# Fitting a nanobody to a PadR domain

This site on the bacterial transcription regulator PadR N-terminal domain-containing protein mixes exposed hydrophobic side chains with hydroxyls and charges of both signs. A binder must cover the greasy patches without leaving buried polar groups unpaired. All structures and outcomes here are computed, not measured.

Target sequence: MPKEYLGEFEELVLTLVAALQEDAYGAAITDEIENRLKREVNLSAVHVTLYRLQDKGFIKSALGGATGERGGRRKRIYTVTSAGMAMLRAMKEARLDLWKMIPQLKTSGA

Starting nanobody: QVQLQESGGGLVQAGGSLRLSCAASGRTFDIILTGWYRQAPGKEREFVATIVANGFIDYADSVKGRFTISRDNAKNTVYLQMNSLKPEDTAVYYCAALDEGIDSGSVLEKDYDYWGQGTQVTVSS

In silico complex, binder last:
Amino acid sequence: MPKEYLGEFEELVLTLVAALQEDAYGAAITDEIENRLKREVNLSAVHVTLYRLQDKGFIKSALGGATGERGGRRKRIYTVTSAGMAMLRAMKEARLDLWKMIPQLKTSGA
Amino acid sequence: QVQLQESGGGLVQAGGSLRLSCAASGRTFDIILTGWYRQAPGKEREFVATIVANGFIDYADSVKGRFTISRDNAKNTVYLQMNSLKPEDTAVYYCAALDEGIDSGSVLEKDYDYWGQGTQVTVSS
Repeated sequence: MPKEYLGEFEELVLTLVAALQEDAYGAAITDEIENRLKREVNLSAVHVTLYRLQDKGFIKSALGGATGERGGRRKRIYTVTSAGMAMLRAMKEARLDLWKMIPQLKTSGA
Repeated sequence: QVQLQESGGGLVQAGGSLRLSCAASGRTFDIILTGWYRQAPGKEREFVATIVANGFIDYADSVKGRFTISRDNAKNTVYLQMNSLKPEDTAVYYCAALDEGIDSGSVLEKDYDYWGQGTQVTVSS
């Protein structure tokens, strides 16, 4: 069991890094949260979270090519590490175990 | 365990420039984000600019193109270069820093672990 689980926003950002593959950069992650989850987020907050996830060893990054010239900066592309994937699986399993206890989510004849 | 000290404020004519400094001391290597905020008399404190340790920078719309935030890691100091100053920029300027994660999708004032004492900037017309 991990010594310290991720917070909700950290888990959300890590999940999107894993899901977006080679397109995982700060603005893309922000757009996904706003467009899919209808949740207002700030790009600075996403970058703080990406920095912490990298510091914890759950993601790594590299600067992308010239396509990131909007605003004068190249895009930093993030990828999930094996530790990051293990964390995501552990948190998913823990949540699913608790979901199984919710009577209202079982069929009516259960 | 981080102390922040602003400096560089003062009185300046409209159109002039000032450079503010936010010097950090103590356990500074864990700082993730440093920000500048300002508060004019009778108004709420407002966001000016932020810099994340990964290099990402953000500005309030009212200062874009006039203010530049930068960091000197060797000196543990974050700067705010303020050009083309206007009387509306008159305020006490505070630096703030955080070294922990954020629980929401926004950087809120409560998320900052450390605040400086503030430096007065007065822009005369």

Numbering is sequential along each chain, not by an antibody scheme. Mutations are always in the binder, whose binding loops are CDR1, CDR2 and CDR3, and target residues are marked as such.

## Round 1: I32L/G101Y

In CDR1, I32 rests against target V48, Y51 and R52, while G101 in CDR3 only grazes target R52. The pair is expected to raise affinity and is carried forward.

Y101 now covers target E10, V48, T49 and R52 and hydrogen-bonds to the threonine, while L32 loses the arginine contact. The ring plausibly fills space that glycine leaves empty, though neither mutation is tested alone.

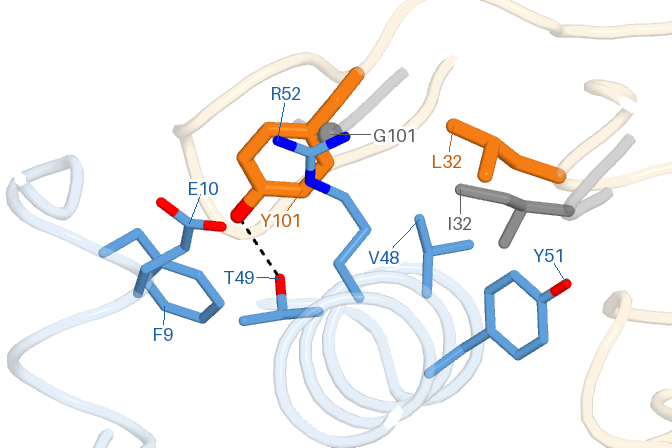
G101Y and I32L beside target E10, V48, T49, Y51 and R52, with old side chains gray, new ones orange and target residues blue. Throughout, dashed lines are the polar contacts of just the one model drawn; the discussion ignores those that don't recur across predictions.

## Round 2: T50L/Y101N

T50 in CDR2 hydrogen-bonds to target S44, and Y101 covers the patch around target T49. When evaluated, these mutations hurt predicted binding and are dropped.

L50 touches the serine but lacks a hydroxyl to bond with it, and N101 makes only a hydrogen bond to target E10. Either loss could explain the decline.

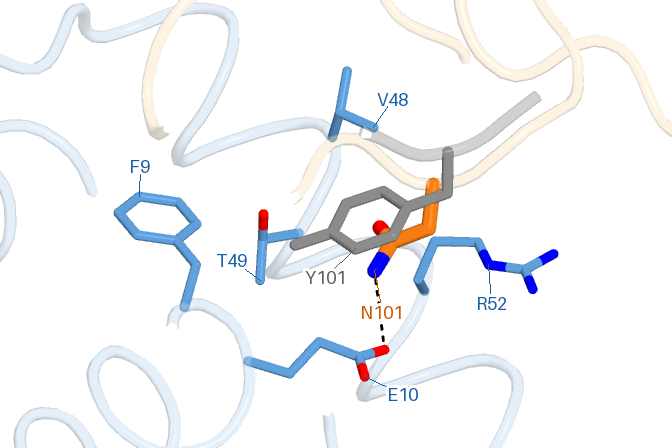
Y101N near target E10, V48, T49 and R52.

## Round 3: N54D/G105D/S106N

N54 in CDR2 hydrogen-bonds to target H47 and Y78 and touches target Y51. In CDR3, G105 pairs backbone to backbone with target N42, which S106 brushes. Computationally, this variant binds far less favorably than the best design so far and is discarded.

D105 gains a salt bridge to target R39, but D54 loses the bonds to target Y78 and the target H47 backbone. Binder V107 also loses its bond to target N42. These losses may outweigh the new charge pair.

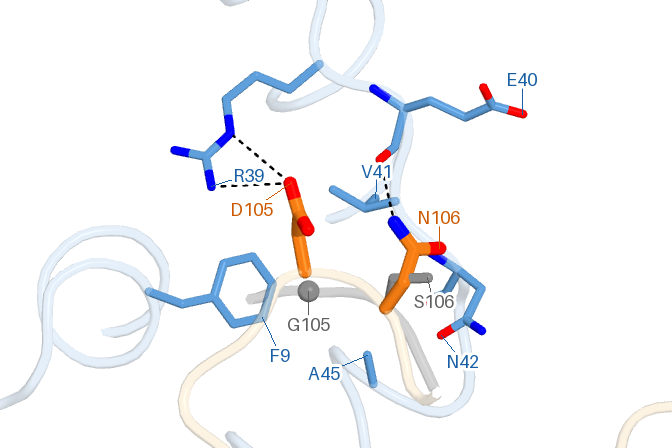
G105D and S106N near target F9, R39, V41 and N42.

## Round 4: D103I/S104D

D103 in CDR3 hydrogen-bonds to the backbone of target E8, F9 and E10, while S104 skims target F9 and R39. The change is predicted to be a large setback and is not kept.

I103 shifts to target A45 and V48, D104 makes a backbone bond to target R39, and Y101 leaves target T49. A carboxylate can cap the free NH groups at the start of a helix, a role that D103 probably fills and isoleucine cannot.

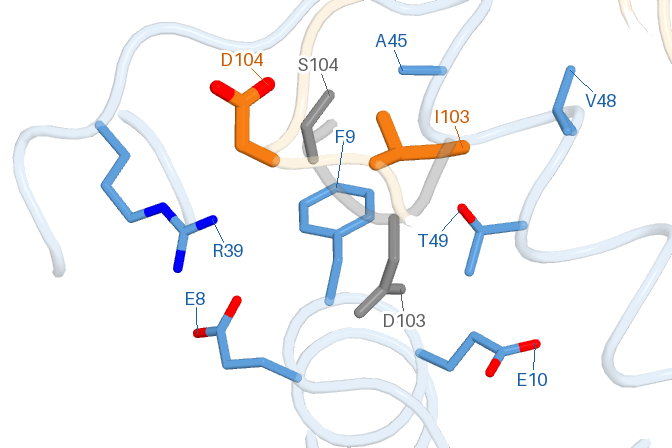
D103I and S104D with target E8, F9, E10, R39 and A45.

## Round 5: L32I/Y101G/G105P

This round reverts L32 and Y101, both lying against target V48, and replaces G105, the backbone partner of target N42. The combination is expected to lower affinity and is dropped.

P105 keeps the backbone bond and adds contact with target F9 and V41, but G101 has no lasting partner. Removing the tyrosine is the likeliest cost.

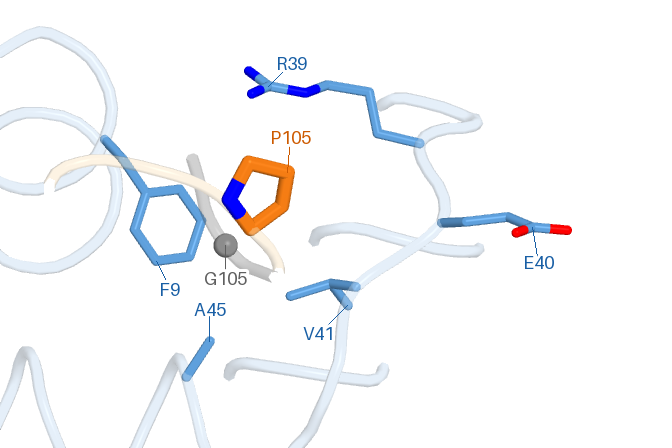
G105P beside target F9 and V41.

## Round 6: G105S/V107I

Both CDR3 residues bond to target N42 through their backbones, and V107 also touches target A45. In the model, the mutations neither help nor hurt binding, so the round 1 design stays.

Both bonds survive. S105 reaches target F9, V41 and the E40 backbone, and I107 reaches target V48, yet the extra contacts bring no evident benefit.

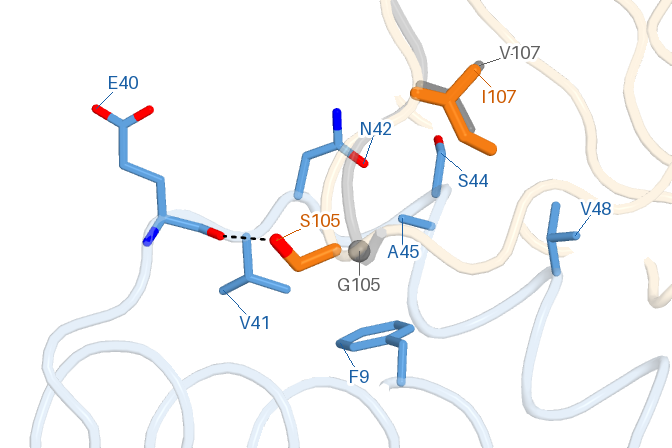
G105S and V107I with target F9, E40, V41, N42 and V48.

## Round 7: L32I/S106Y

L32 lies against target V48 and Y51, and S106 lightly meets target N42 and A45. Computationally, the variant binds less favorably than the best design so far and is set aside.

I32 loses target Y51, while Y106 spreads over target E40, V41 and N42. The contacts do not clearly explain the decline.

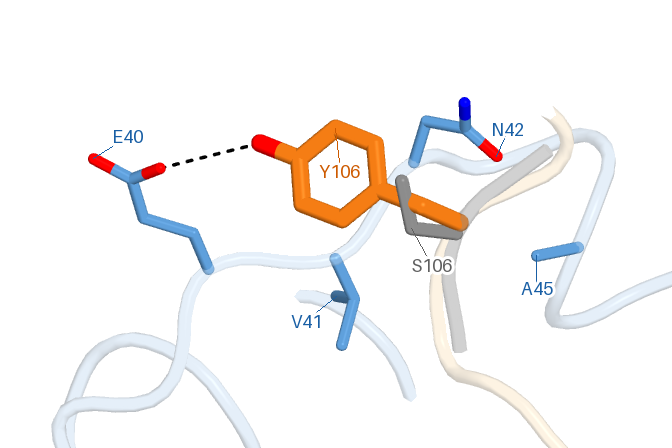
S106Y near target E40, V41, N42 and A45.

## Round 8: Y101R/D103S

Y101 spans target E10, V48, T49 and R52, and D103 holds the target backbone despite lying near acidic target E8 and E10. The pair is a predicted setback and is dropped.

R101 forms a salt bridge with target E10 but approaches the like charge of target R52. S103 hardly reaches the target. Relieving the acidic repulsion apparently does not repay the lost backbone bonds and aromatic contact.

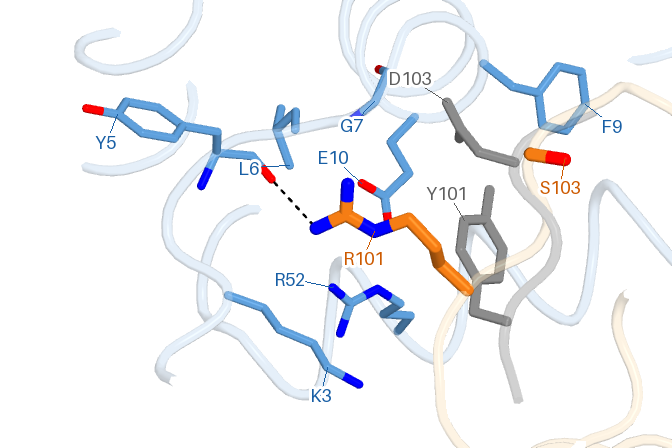
Y101R and D103S with target G7, F9, E10 and R52.

## Round 9: F56E/E100R

F56 in CDR2 leans on target L43, S44 and H47, whereas E100 in CDR3 has no stable contact. These mutations are expected to raise affinity, and both are carried forward.

E56 lies along target H47 and R76 and hydrogen-bonds to target Y78, while binder D58 settles against target L43. Glutamate plausibly suits this polar, basic patch. R100 remains out of contact, though its charge could contribute.

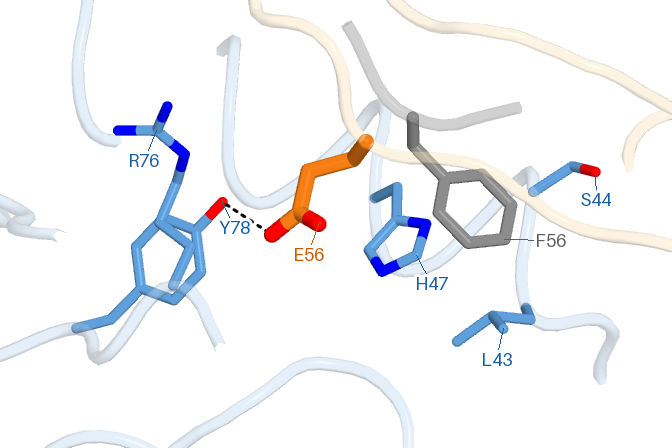
F56E among target L43, S44, H47, R76 and Y78.

## Round 10: F29D/I57K

F29 in CDR1 has no steady partner, and I57 in CDR2 grazes target L43 and H47. Evaluation shows neither gain nor loss in predicted binding, so the round 9 design stays.

D29 still makes no lasting contact. K57 bonds to target H47 through its own backbone, suggesting that neither side chain matters much.

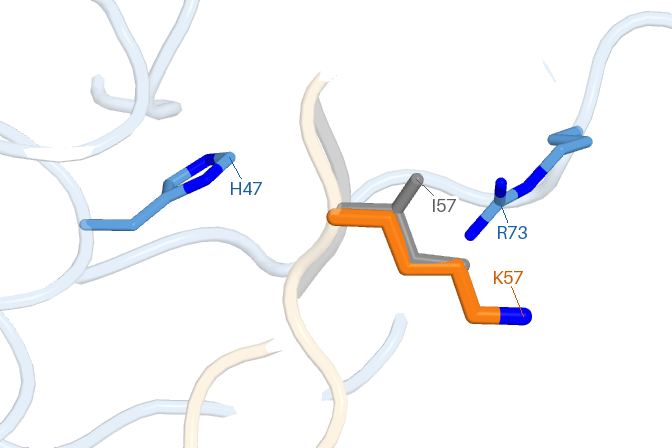
I57K near target H47 and R73.

## Round 11: L32I/L108G/Y112M

L32 touches target V48 and Y51, while L108 and Y112 in CDR3 make no persistent contact. Computationally, this variant binds more favorably than the best design so far and replaces it.

I32 keeps the same partners, G108 and M112 gain none, and binder N54 gains a bond to target Y78. An indirect effect on loop shape is possible, but the contacts cannot assign the credit.

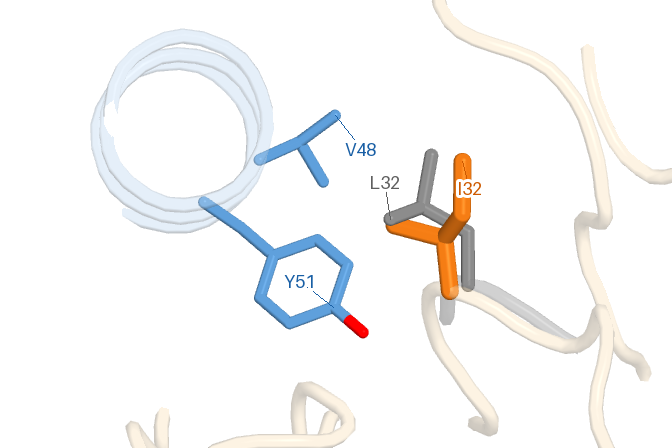
L32I beside target V48 and Y51.

## Round 12: V52L/N54L/S104W

V52 in CDR2 sits against target H47 and Y51, N54 bonds to target R76 and Y78, and S104 skims target F9, A45 and T49. The set is predicted to be a major setback and is discarded.

The model cannot place this binder reliably, so its contacts are unknown. Added bulk and the loss of the asparagine amide are both plausible causes.

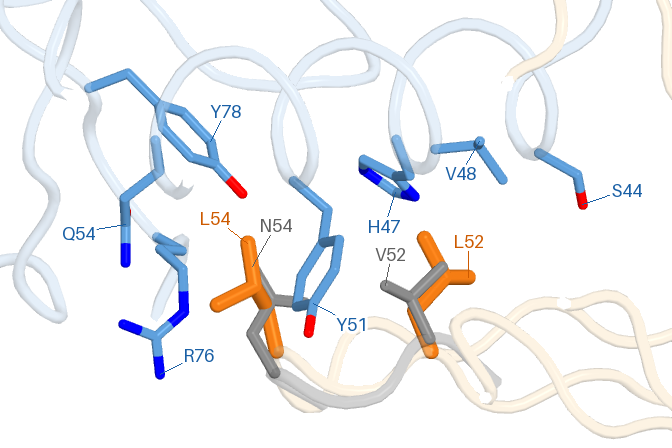
N54L and V52L near target H47, Y51, R76 and Y78.

## Round 13: D103E/S106Y

D103 bonds to the backbone of target E8, F9 and E10, and S106 brushes target N42 and A45. The pair is expected to leave affinity about unchanged and is not adopted.

E103 retains the bonds to target E8 and F9, and Y106 meets target E40 and N42. A longer acid seems able to do much of the same capping job.

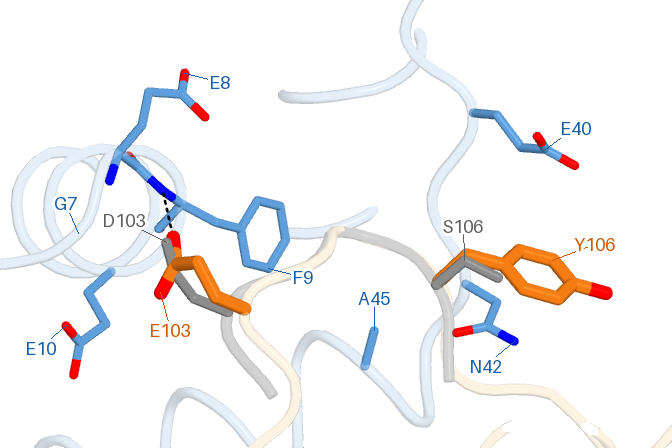
D103E and S106Y with target E8, F9, E10, E40 and N42.

## Round 14: E56F/D58N/D103E

E56 hydrogen-bonds to target Y78, D58 in CDR2 to the side chain and backbone of target S44, and D103 to the start of the target helix. Together the mutations badly hurt predicted binding and are dropped.

F56 returns to target L43, S44 and H47, and both N58 and binder T50 lose their bonds to the serine. E103 still holds the backbone of target E8 and F9. Given round 13, the disrupted CDR2 network is the likelier cause.

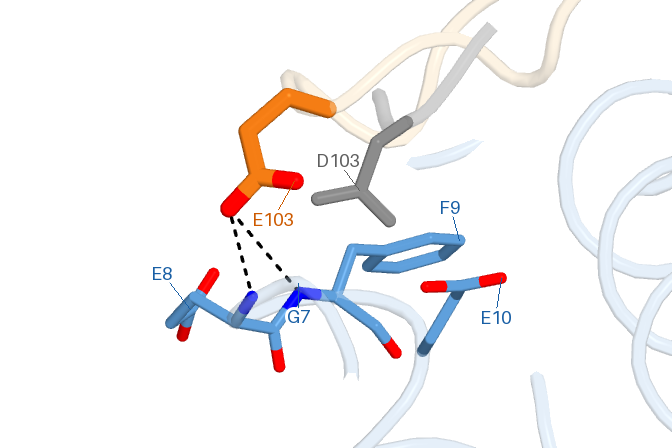
D103E beside target G7, E8, F9 and E10.

## Round 15: I32F/N54S/Y101V

I32 contacts target V48 and Y51, N54 bonds to target R76 and Y78, and Y101 covers the patch around target T49. Computationally, the variant binds far less favorably than the best design so far and is rejected.

F32 and S54 touch only target Y51, and V101 only target R52. Losses across all three loops probably outweigh a new salt bridge from E56 to target R76.

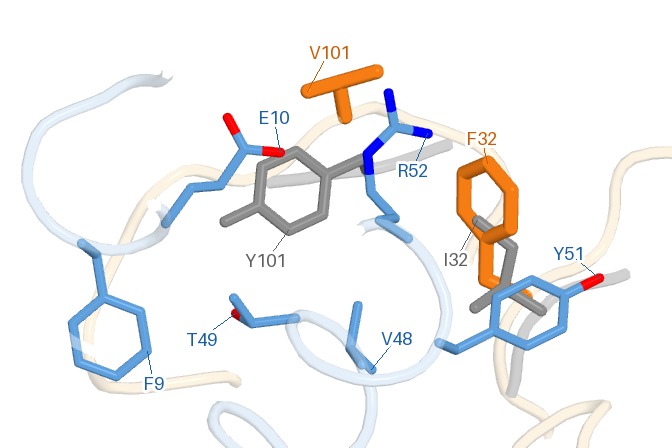
Y101V and I32F with target E10, V48, T49, Y51 and R52.

## Round 16: E56Q/D58N

E56 lies against target H47, R76 and Y78, and D58 grips target S44. Converting both acids to amides is a predicted setback, so the acids stay.

Q56 bonds to target H47 and R76 instead of Y78, and N58 loses the bond to the serine's backbone. Binder N54 also loses its bonds to target R76 and Y78. Since size hardly changes, charge or hydrogen-bonding pattern probably matters at one or both positions.

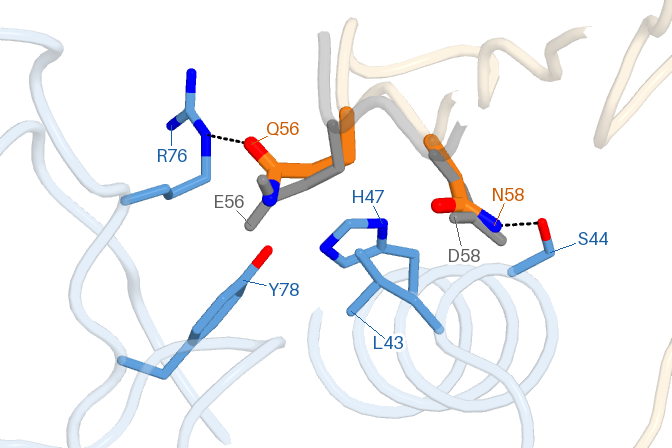
E56Q and D58N among target L43, S44, H47, R76 and Y78.

## Round 17: E56S/V107G

E56 bonds to target Y78, while V107 touches target A45 and makes a backbone bond to target N42. These mutations are expected to lower affinity sharply and are not kept.

No dependable bound arrangement emerges. Shortening both side chains may remove support from two loops at once, but there are no contacts to confirm this.

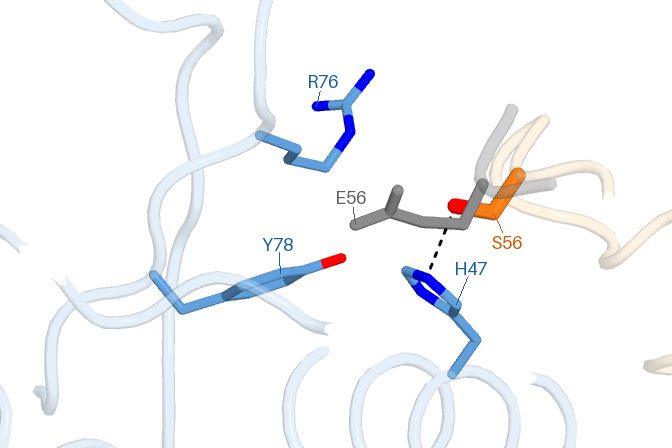
E56S near target H47, R76 and Y78.

## What this target wants

The best design overall comes from round 11. It carries F56E/E100R/G101Y/L108G/Y112M, with isoleucine restored at position 32. Its interface is confidently modelled, and it is predicted to bind far better than the starting nanobody.

Final nanobody: QVQLQESGGGLVQAGGSLRLSCAASGRTFDIILTGWYRQAPGKEREFVATIVANGEIDYADSVKGRFTISRDNAKNTVYLQMNSLKPEDTAVYYCAALDRYIDSGSVGEKDMDYWGQGTQVTVSS

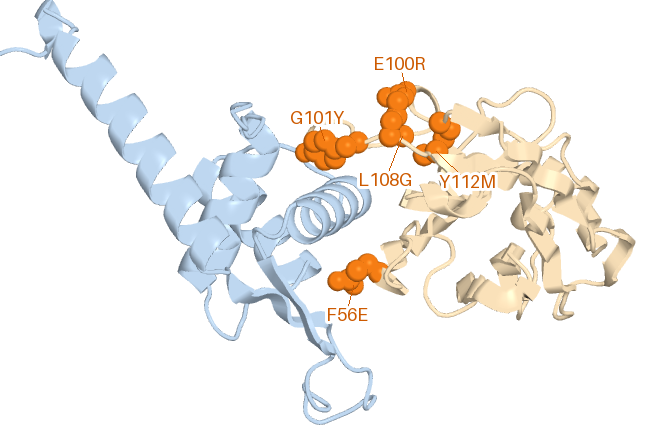
The final complex, with the target pale blue, the binder pale orange and side chains that differ from the start as orange spheres.

The predictions favor a hydrophobic center with polar anchors around it. Binder I32, L33, V52 and A53 cover the helix face bearing target H47, V48 and Y51, and a tyrosine at 101 extends this cover while bonding to target T49. In CDR2, they favor a hydroxyl at 50 and aspartate at 58 for target S44, with asparagine at 54 and glutamate at 56 facing target R76 and Y78. In CDR3, they favor an acid at 103 for the backbone of target E8 and F9, and backbone bonds from 105 and 107 to target N42.

Designs that replace the tyrosine at 101 or asparagine at 54, or remove the acids at 56, 58 or 103, are consistently predicted to fare worse, although each change comes with other mutations. The predictions also argue against trading these anchors for an extra salt bridge or more contact at the rim.